# Editing a minibinder against a TrbM/KikA/MpfK family protein

The target is a TrbM/KikA/MpfK family conjugal transfer protein from an uncultured Campylobacter species, or possibly one domain of it.

Target sequence: MKKLNLFLVGCMFSAVSAFAEAADQLELLQGDKRLACEAILCLSSSEKPAECKPSLHRYFSIKAKKWKNTLKARNNFLKLCPMGQEGEKDEQFTKLRDEILTNLNNPCDVNNLNSNIEYTNDKGKYLNQKNITAKFARVSPKLEGTCAALASSAYTNIRPKYVCDQSFWPIADWNRGYSLRLVDKNIYDAMKAKNPSLVEMIIEKDELGGGDKLKNHQSKVRYYVKEPIKKDCWVLQ

Starting binder: DEEEEEEEEEEEEEEKERIKNFKRMLKKFMSALRKELKSNKGDEVSEESIKPLLKIVFKFYFFLKRQLKKLKEE

Backbone model:
């Protein structure tokens, strides 16, 4: 195998002095040692590039029967990254690695935060998970636990902010992705002319009193504007 | 409003400090990797074996550079 291609590492080598020596030594970062270093960086960053997938998959696949043993095994994995005496003496780094990152159950990023959905039933009671009784939903506005601890760490750029109004949405509208606002026909026609996908017409049958003497059912037409439900509530600053 | 303007300046300085701290951690990772490389000799290096770590470090470096540029423009 040839020595490391110096072209690929040019930007990094302003901090590293010997390209050929560095290239010869990087083979020692194969396997779990490399993945541990990548996991620490990827868990601490607000961005998760595709190159993070293997390390995060390896890390979160570490599971034991008891949660306490899972945490110990994950911490031992992160410690495989060779930080040396200088890194081990850095209290802010060891707190990040051993207390904050070890206790994360999922990556603390906006995709995971926006996937945390709160459901309530028809009486407003919170549900542990989505089930048949779910009547309302929203993206959870809570930043708690280890993700909050990570956001306060000195060694991360993760700064999530909730930008939605915290409203709950009827489950039918939530699943559909928009609510319907009743409007006059003239507003409907004007908006349909701009873009037909912005509006919806619903034809409802009205049955008039008077029994079986009426052969024609009157249809009542209702005109609506579609209002998208914002679900990208967590953003990074 | 003088109180609101002062609060914005504190938030901007705190964010710059957090970015500098993350950049310092990235430099600590590079320093530790260099020391590990010097203490553990190998016969050869595969470009494919180091590429994933280098891509991650490279992307984080430019991400931090963009964050700092954004703060300086304010």
């Amino acid at each position: 195998m040839k020595k490391l291609n110096l072209f690929l590492v040019g930007c990094m080598f302003s901090a590293v002095s010997a390209f050929a020596e560095a290239a010869d030594q990087l083979e020692l970062l194969q396997g779990d040692k490399r993945l541990a270093c990548e996991a620490i960086l990827c868990l601490s960053s607000s961005e998760k590039p595709a190159e993070c997938k293997p390390s995060l998959h390896r890390y979160f696949s570490i599971k034991a029967k008891k949660w306490k043993n899972t945490l110990k095994a994950r911490n031992n994995f992160l410690k495989l990254c060779p930080m040396g005496q200088e890194g081990e003496k850095d209290e802010q780094f060891t707190k990040l690695r051993d207390e904050i990152l070890t206790n994360l159950n999922n990556p603390c990023d906006v995709n995971n935060l926006n996937s945390n959905i709160e459901y309530t039933n028809d009486k407003g009671k919170y549900l542990n998970q989505k089930n048949i009784t779910a009547k309302f939903a929203r993206v959870s506005p809570k930043l708690e636990g280890t993700c909050a601890a990570l956001a306060s760490s000195a060694y991360t750029n993760i700064r999530p902010k909730y930008v939605c109004d915290q409203s709950f949405w009827p489950i039918a509208d939530w699943n559909r992705g928009y609510s319907l606002r009743l409007v006059d026909k003239n507003i409907y026609d004007a908006m349909k002319a701009k873009n037909p996908s912005l509006v919806e017409m619903i034809i409802e049958k009205d049955e008039l009193g008077g029994g079986d003497k009426l052969k024609n059912h009157q249809s009542k037409v209702r005109y609506y504007v579609k209002e998208p439900i914002k679900k990208d509530c967590w953003v990074l600053q | 409003d003088e109180e609101e303007e002062e609060e914005e300046e504190e938030e901007e300085e705190e964010e710059k400090e957090r970015i500098k701290n993350f950049k310092r951690m990235l430099k600590k990772f590079m320093s530790a990797l260099r020391k590990e490389l010097k203490s553990n000799k190998g016969d050869e290096v595969s470009e494919e074996s180091i590429k994933p770590l280098l891509k991650i470090v490279f992307k984080f470096y430019f991400f931090l550079k963009r964050q700092l540029k954004k703060l300086k423009e304010e």

Every structure and binding outcome here is a computed prediction, not a laboratory measurement.

## Where the binder meets target M12 and P82

Q: A quick check on L54G, in the binder's second helix: gain, loss or wash?

A: A predicted loss. L54 rests against target M12, and with glycine the binder has no reliable placement. Glycine removes a hydrophobic side chain and loosens helices, and either could matter. The starting binder remains the working design.

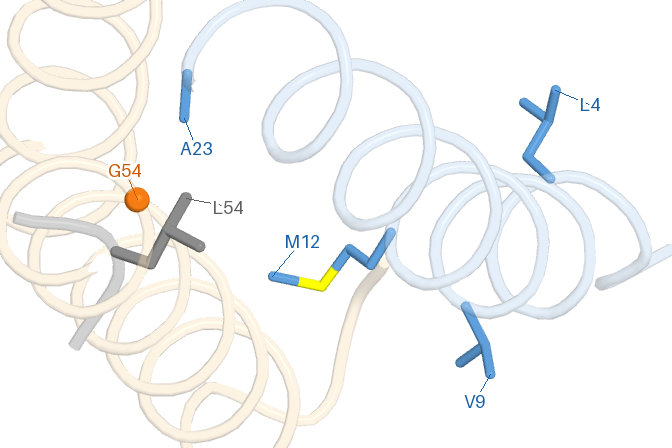
L54G near target V9 and M12, with the old side chain in gray, the new one in orange and target residues in blue. Each close-up shows one of several predicted models, with close polar atoms joined by dashes; the discussion ignores those that don't recur across predictions.

Q: Is the binder improved by L37Y, in its first helix?

A: It appears not; predicted binding worsens. L37 has no consistent target contact, yet tyrosine leaves the docking uncertain. The contacts do not explain this loss.

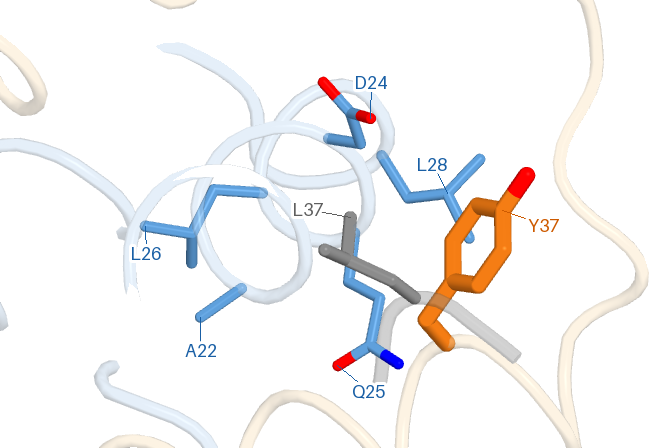
L37Y with target D24, Q25, L26 and L28.

Q: If E36K were the only change to the working design, would binding stay the same?

A: No, it is predicted to decrease. Binder E36, in helix 1, only grazes target P82, and the lysine variant finds no clear binding position. A positive charge may be unwelcome near target K33.

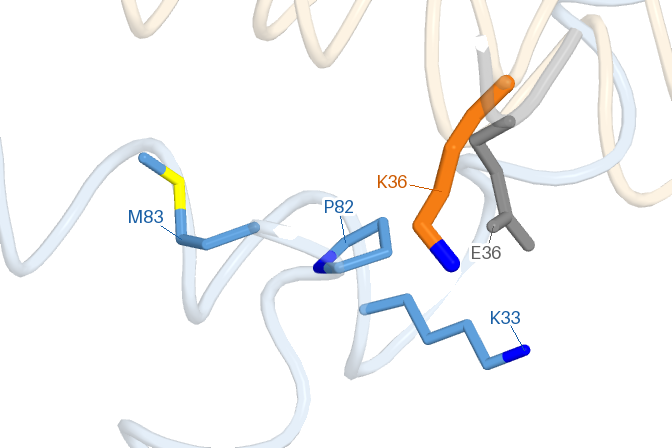
E36K, overlaid on the earlier pose, with target K33, P82 and M83.

Q: E36Y, at the same position: gain, loss or wash?

A: A predicted gain, and this variant becomes the working design. Tyrosine turns the glancing touch on target P82 into real packing and hydrogen-bonds to target K33. The binder shifts, bringing its F60 against target E47 while giving up contacts from its R24 and S49. Since lysine does worse, simply removing the negative charge seems insufficient. A ring with a polar tip probably suits a proline and a lysine together.

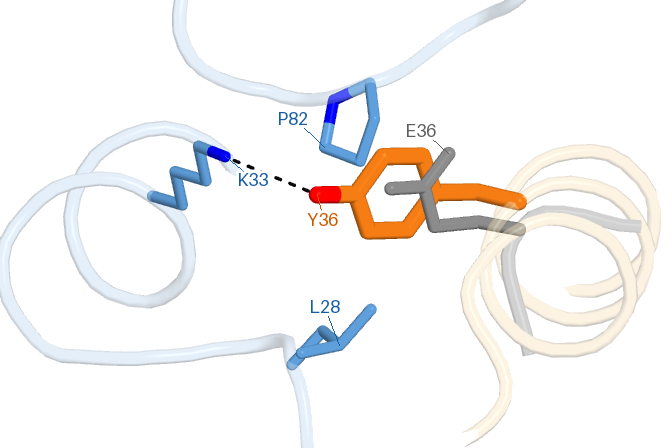
E36Y with target L28, K33 and P82.

## Helix 2 and the acidic start of helix 1

Q: Does P52I improve the binder?

A: It appears not; predicted binding falls sharply. P52, in helix 2, lies against target R34, and the isoleucine variant cannot be placed with confidence. Isoleucine is also nonpolar, but may fail to reproduce proline's compact ring or its constraint on the backbone.

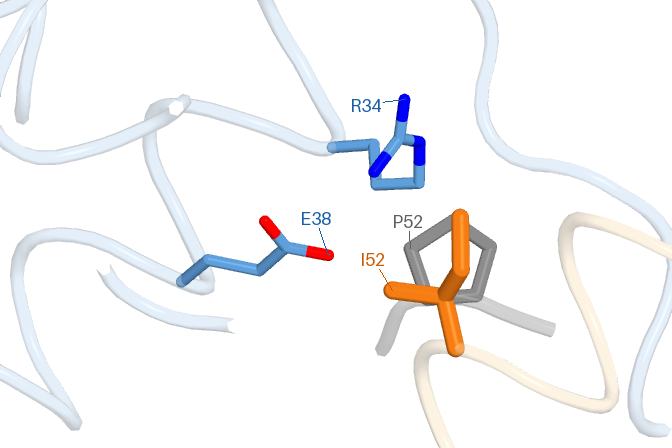
P52I with target R34 and E38.

Q: With E11H as the only difference, would binding hold steady?

A: No, it is expected to drop. E11, early in helix 1, just reaches target K161. Histidine hydrogen-bonds to target R159 instead, while binder L26 and F60 lose their contacts with target L41 and E47, respectively. The new bond may be a poor trade for a negative charge beside two basic residues.

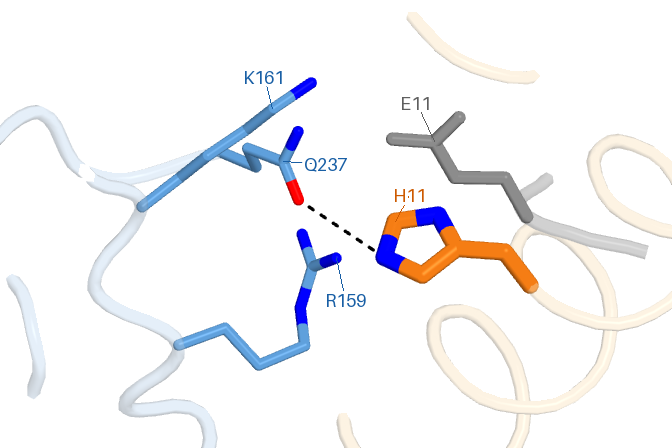
E11H with target R159, K161 and Q237.

Q: What about F60R: gain, loss or wash?

A: A large predicted loss. F60, in helix 2, nestles among target L41, C42, S45, E47 and P49. With arginine, no dependable complex emerges. Burying a charge in this largely nonpolar spot is probably costly, even with E47 nearby.

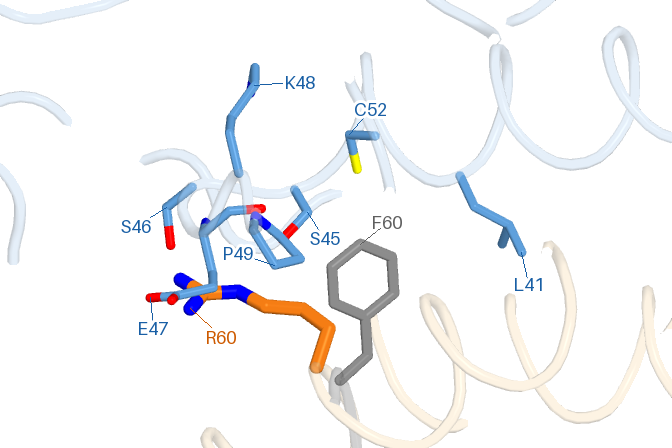
F60R, overlaid on the earlier pose, with target L41, S45, E47 and P49.

Q: Is the binder any better with E44S?

A: It appears not; the prediction hardly changes. E44, at the start of helix 2, makes no lasting target contact, and serine only brushes target L26 and E27. Binder I56 picks up target L41, to no clear benefit. The edit is not kept.

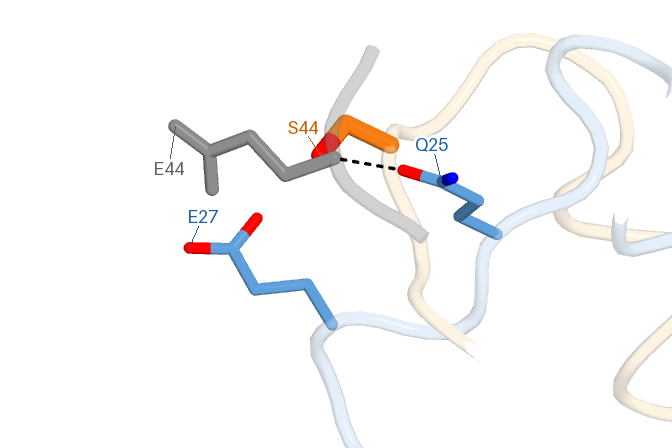
E44S with target Q25 and E27.

Q: If F60W were the sole change, would binding remain the same?

A: No, it is predicted to decrease greatly. Phenylalanine's packing around target L41, C42 and P49 gives way to an uncertain placement. Tryptophan is aromatic too, but larger. Taken with arginine, this suggests a site that selects for phenylalanine's size and shape as well as its nonpolar character.

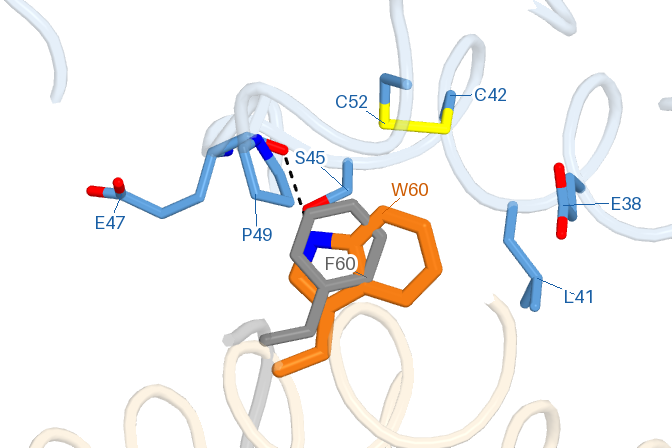
F60W with target L41, C42, S45 and P49.

## The central patch and the loop around target Y155

Q: F29M, in helix 1: gain, loss or wash?

A: A predicted gain, and it is carried forward. F29 lies against target C37, I40, L41, C81, M83 and F93. Methionine keeps all but F93, which binder M25 takes up as the pose shifts. Binder L33 also settles onto target C37 and P82, while binder F60 leaves target E47. A flexible hydrophobic chain may let the helix seat better than a rigid ring does.

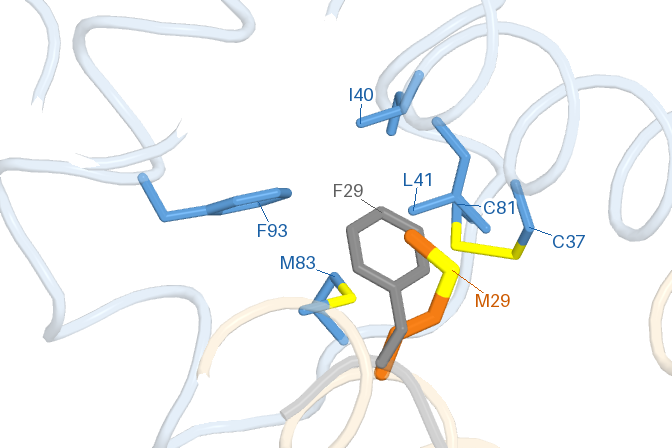
F29M with target C37, I40, L41, C81, M83 and F93.

Q: Does R24I make for a better binder?

A: Apparently not; predicted binding is about the same. In the working design, R24 of helix 1 only skims target Y155, and isoleucine does likewise, although the pose moves. So light a contact seems indifferent to charge. Arginine stays.

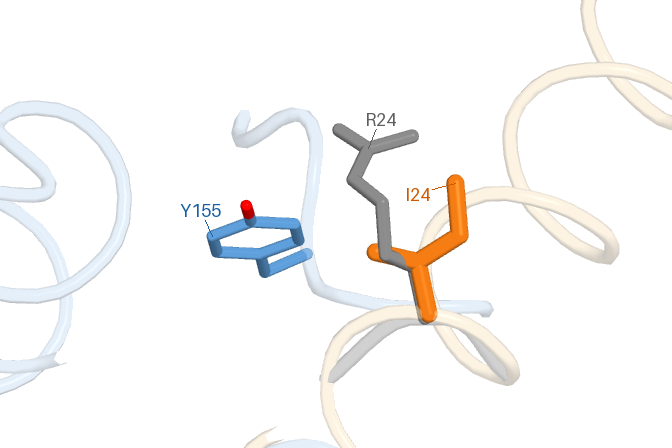
R24I beside target Y155, with the old binder overlaid on the new pose.

Q: Would binding be unchanged with Q67G alone?

A: No, it is expected to fall steeply. Q67, late in helix 2, hydrogen-bonds to target N157, and with glycine the docking becomes unreliable. The missing bond, a less stable helix or both could be responsible.

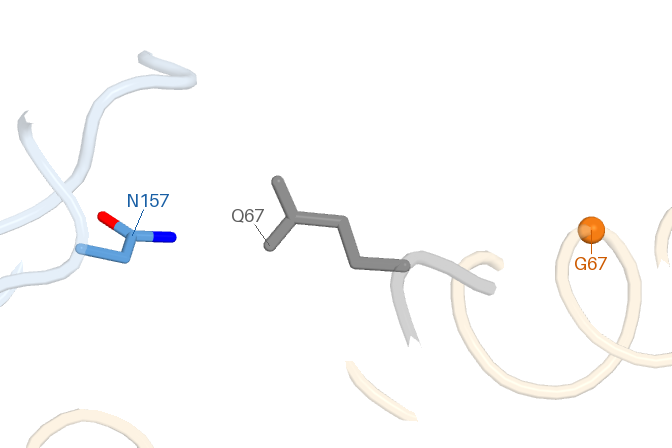
Q67G, overlaid on the earlier pose, with target N157.

Q: And L33E: gain, loss or wash?

A: A heavy predicted loss. L33, in helix 1, covers target C37 and P82, and the glutamate variant has no convincing binding position. Those nonpolar neighbors probably offer a carboxylate nothing to replace the water it must shed.

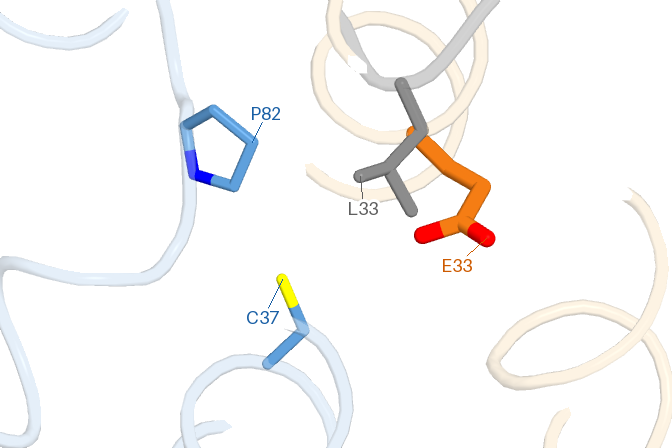
L33E, overlaid on the earlier pose, with target C37 and P82.

Q: Is the binder improved by A32F, next door?

A: It appears so, by a wide predicted margin, and the working design now carries E36Y, F29M and A32F. Alanine touches target M83, whereas phenylalanine spans both P82 and M83, plausibly covering nonpolar surface left exposed before.

The binder also repositions. Its E11 forms a salt bridge with target K161, its R18 reaches target N157, and its N21 hydrogen-bonds to the backbone of target S153. Binder M29 gives up target I40 and C81, and binder L33 leaves target C37. The benefit may come from this new seating as well as from the ring itself.

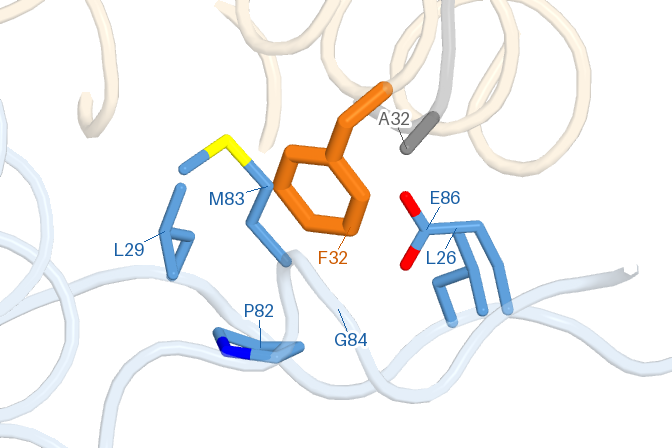
A32F with target L29, P82, M83 and E86.

Q: If R18K were the only difference, would binding stay level?

A: No, it is predicted to decrease sharply. R18, in helix 1, lies against target N157 and R159, and lysine leaves the complex poorly defined. Both are positive, so shape is the likelier issue: arginine's flat guanidinium group can stack against amides and other arginines, as lysine's tip cannot.

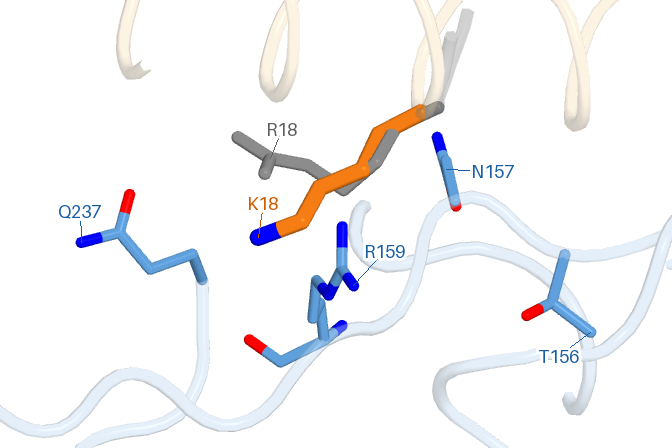
R18K, overlaid on the earlier pose, with target T156, N157 and R159.

## Helix 2 and the end of helix 1

Q: Back at position 52, is P52A a gain, a loss or a wash?

A: A large predicted loss. Where proline packs against target R34, alanine scarcely reaches it. The binder shifts and loses the three contacts that its E11, R18 and N21 gained with A32F. New packing by binder F22, F32 and Y36 does not compensate. With both a larger and a smaller replacement faring badly, proline's particular geometry seems to matter.

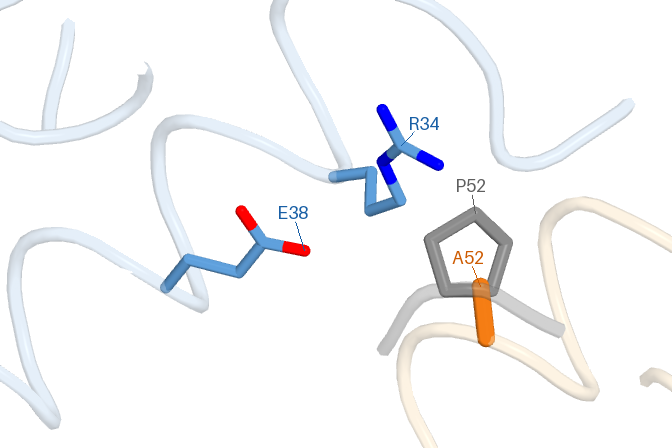
P52A with target R34 and E38.

Q: Does the binder benefit from F63I, in helix 2?

A: It appears not; the predicted result is much the same. Phenylalanine rests on target E47, while isoleucine rests on target P49, and binder R66 forms a salt bridge with E47. Meanwhile binder Y36 loses target L28, and binder S39 loses its hydrogen bonds to the target backbone. The changes may roughly cancel, and F63 stays.

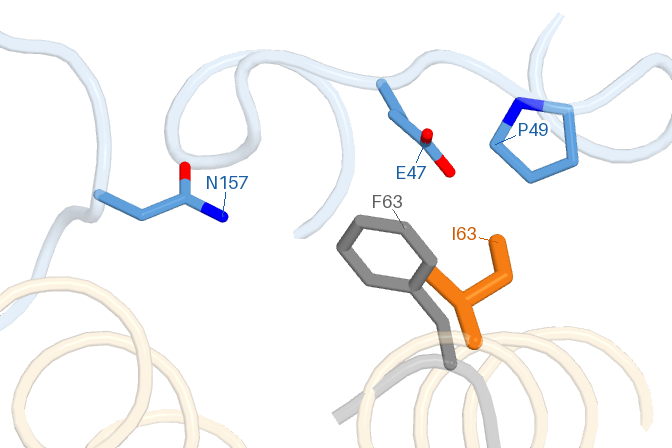
F63I with target E47, P49 and N157.

Q: With S39L as the only edit, would binding remain the same?

A: No, it is expected to weaken greatly. S39, near the end of helix 1, hydrogen-bonds to the backbone of target D24 and L26 and sits against L26. With leucine, the binder has no trustworthy placement. Leucine cannot make those bonds, but F63I loses them without an overall penalty, so added bulk may also be to blame.

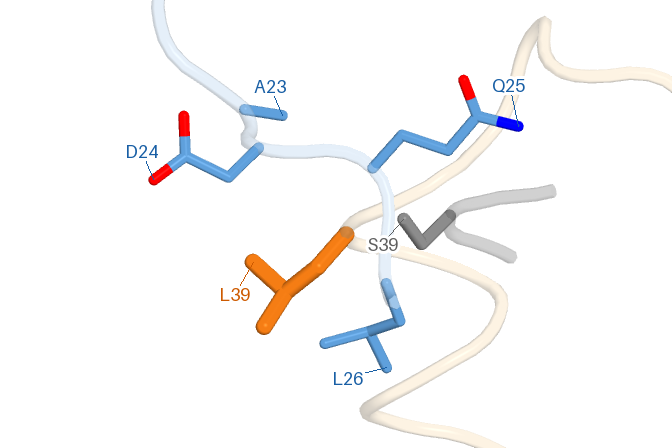
S39L, overlaid on the earlier pose, with target D24, Q25 and L26.

## The whole interface

The best design carries F29M, A32F and E36Y. It is predicted to bind far better than the starting binder, with a confidently modelled interface.

Final binder: DEEEEEEEEEEEEEEKERIKNFKRMLKKMMSFLRKYLKSNKGDEVSEESIKPLLKIVFKFYFFLKRQLKKLKEE

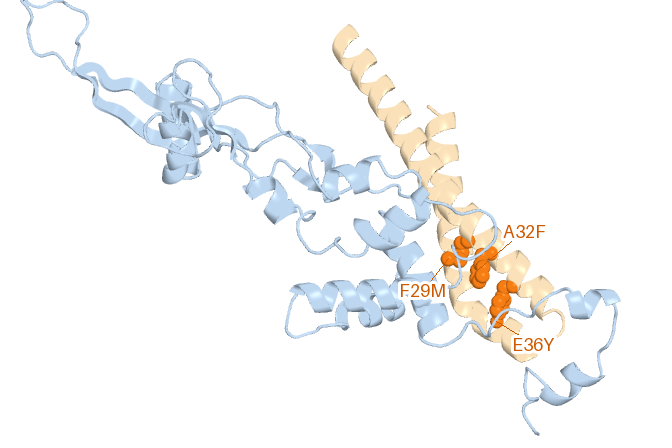
The final complex, with the target in pale blue, the binder in pale orange and the changed side chains as orange spheres.

The predictions favor a hydrophobic face on helix 1. Flexible methionine at binder position 29 joins M25 over the target patch of C37, L41, M83 and F93. Phenylalanine at 32 covers target P82 and M83, and leucine is preferred to glutamate at 33. Tyrosine suits position 36, where it ends up against target L26, L28 and L29, having first met K33 and P82.

On helix 2, they favor proline at 52 against target R34 and phenylalanine at 60 among target L41, C42 and P49. Around the edges, they favor glutamate at 11 near target K161, arginine at 18 against target N157 and R159, and a small polar serine at 39 beside the target backbone. Binder positions 24, 44 and 63 tolerate the replacements tried.

The changes to avoid, by these predictions, are charge in the nonpolar sites at 33 and 60, lysine at 18 or 36, extra bulk at 37, 39 or 60, glycine at 54 or 67, and the loss of proline at 52.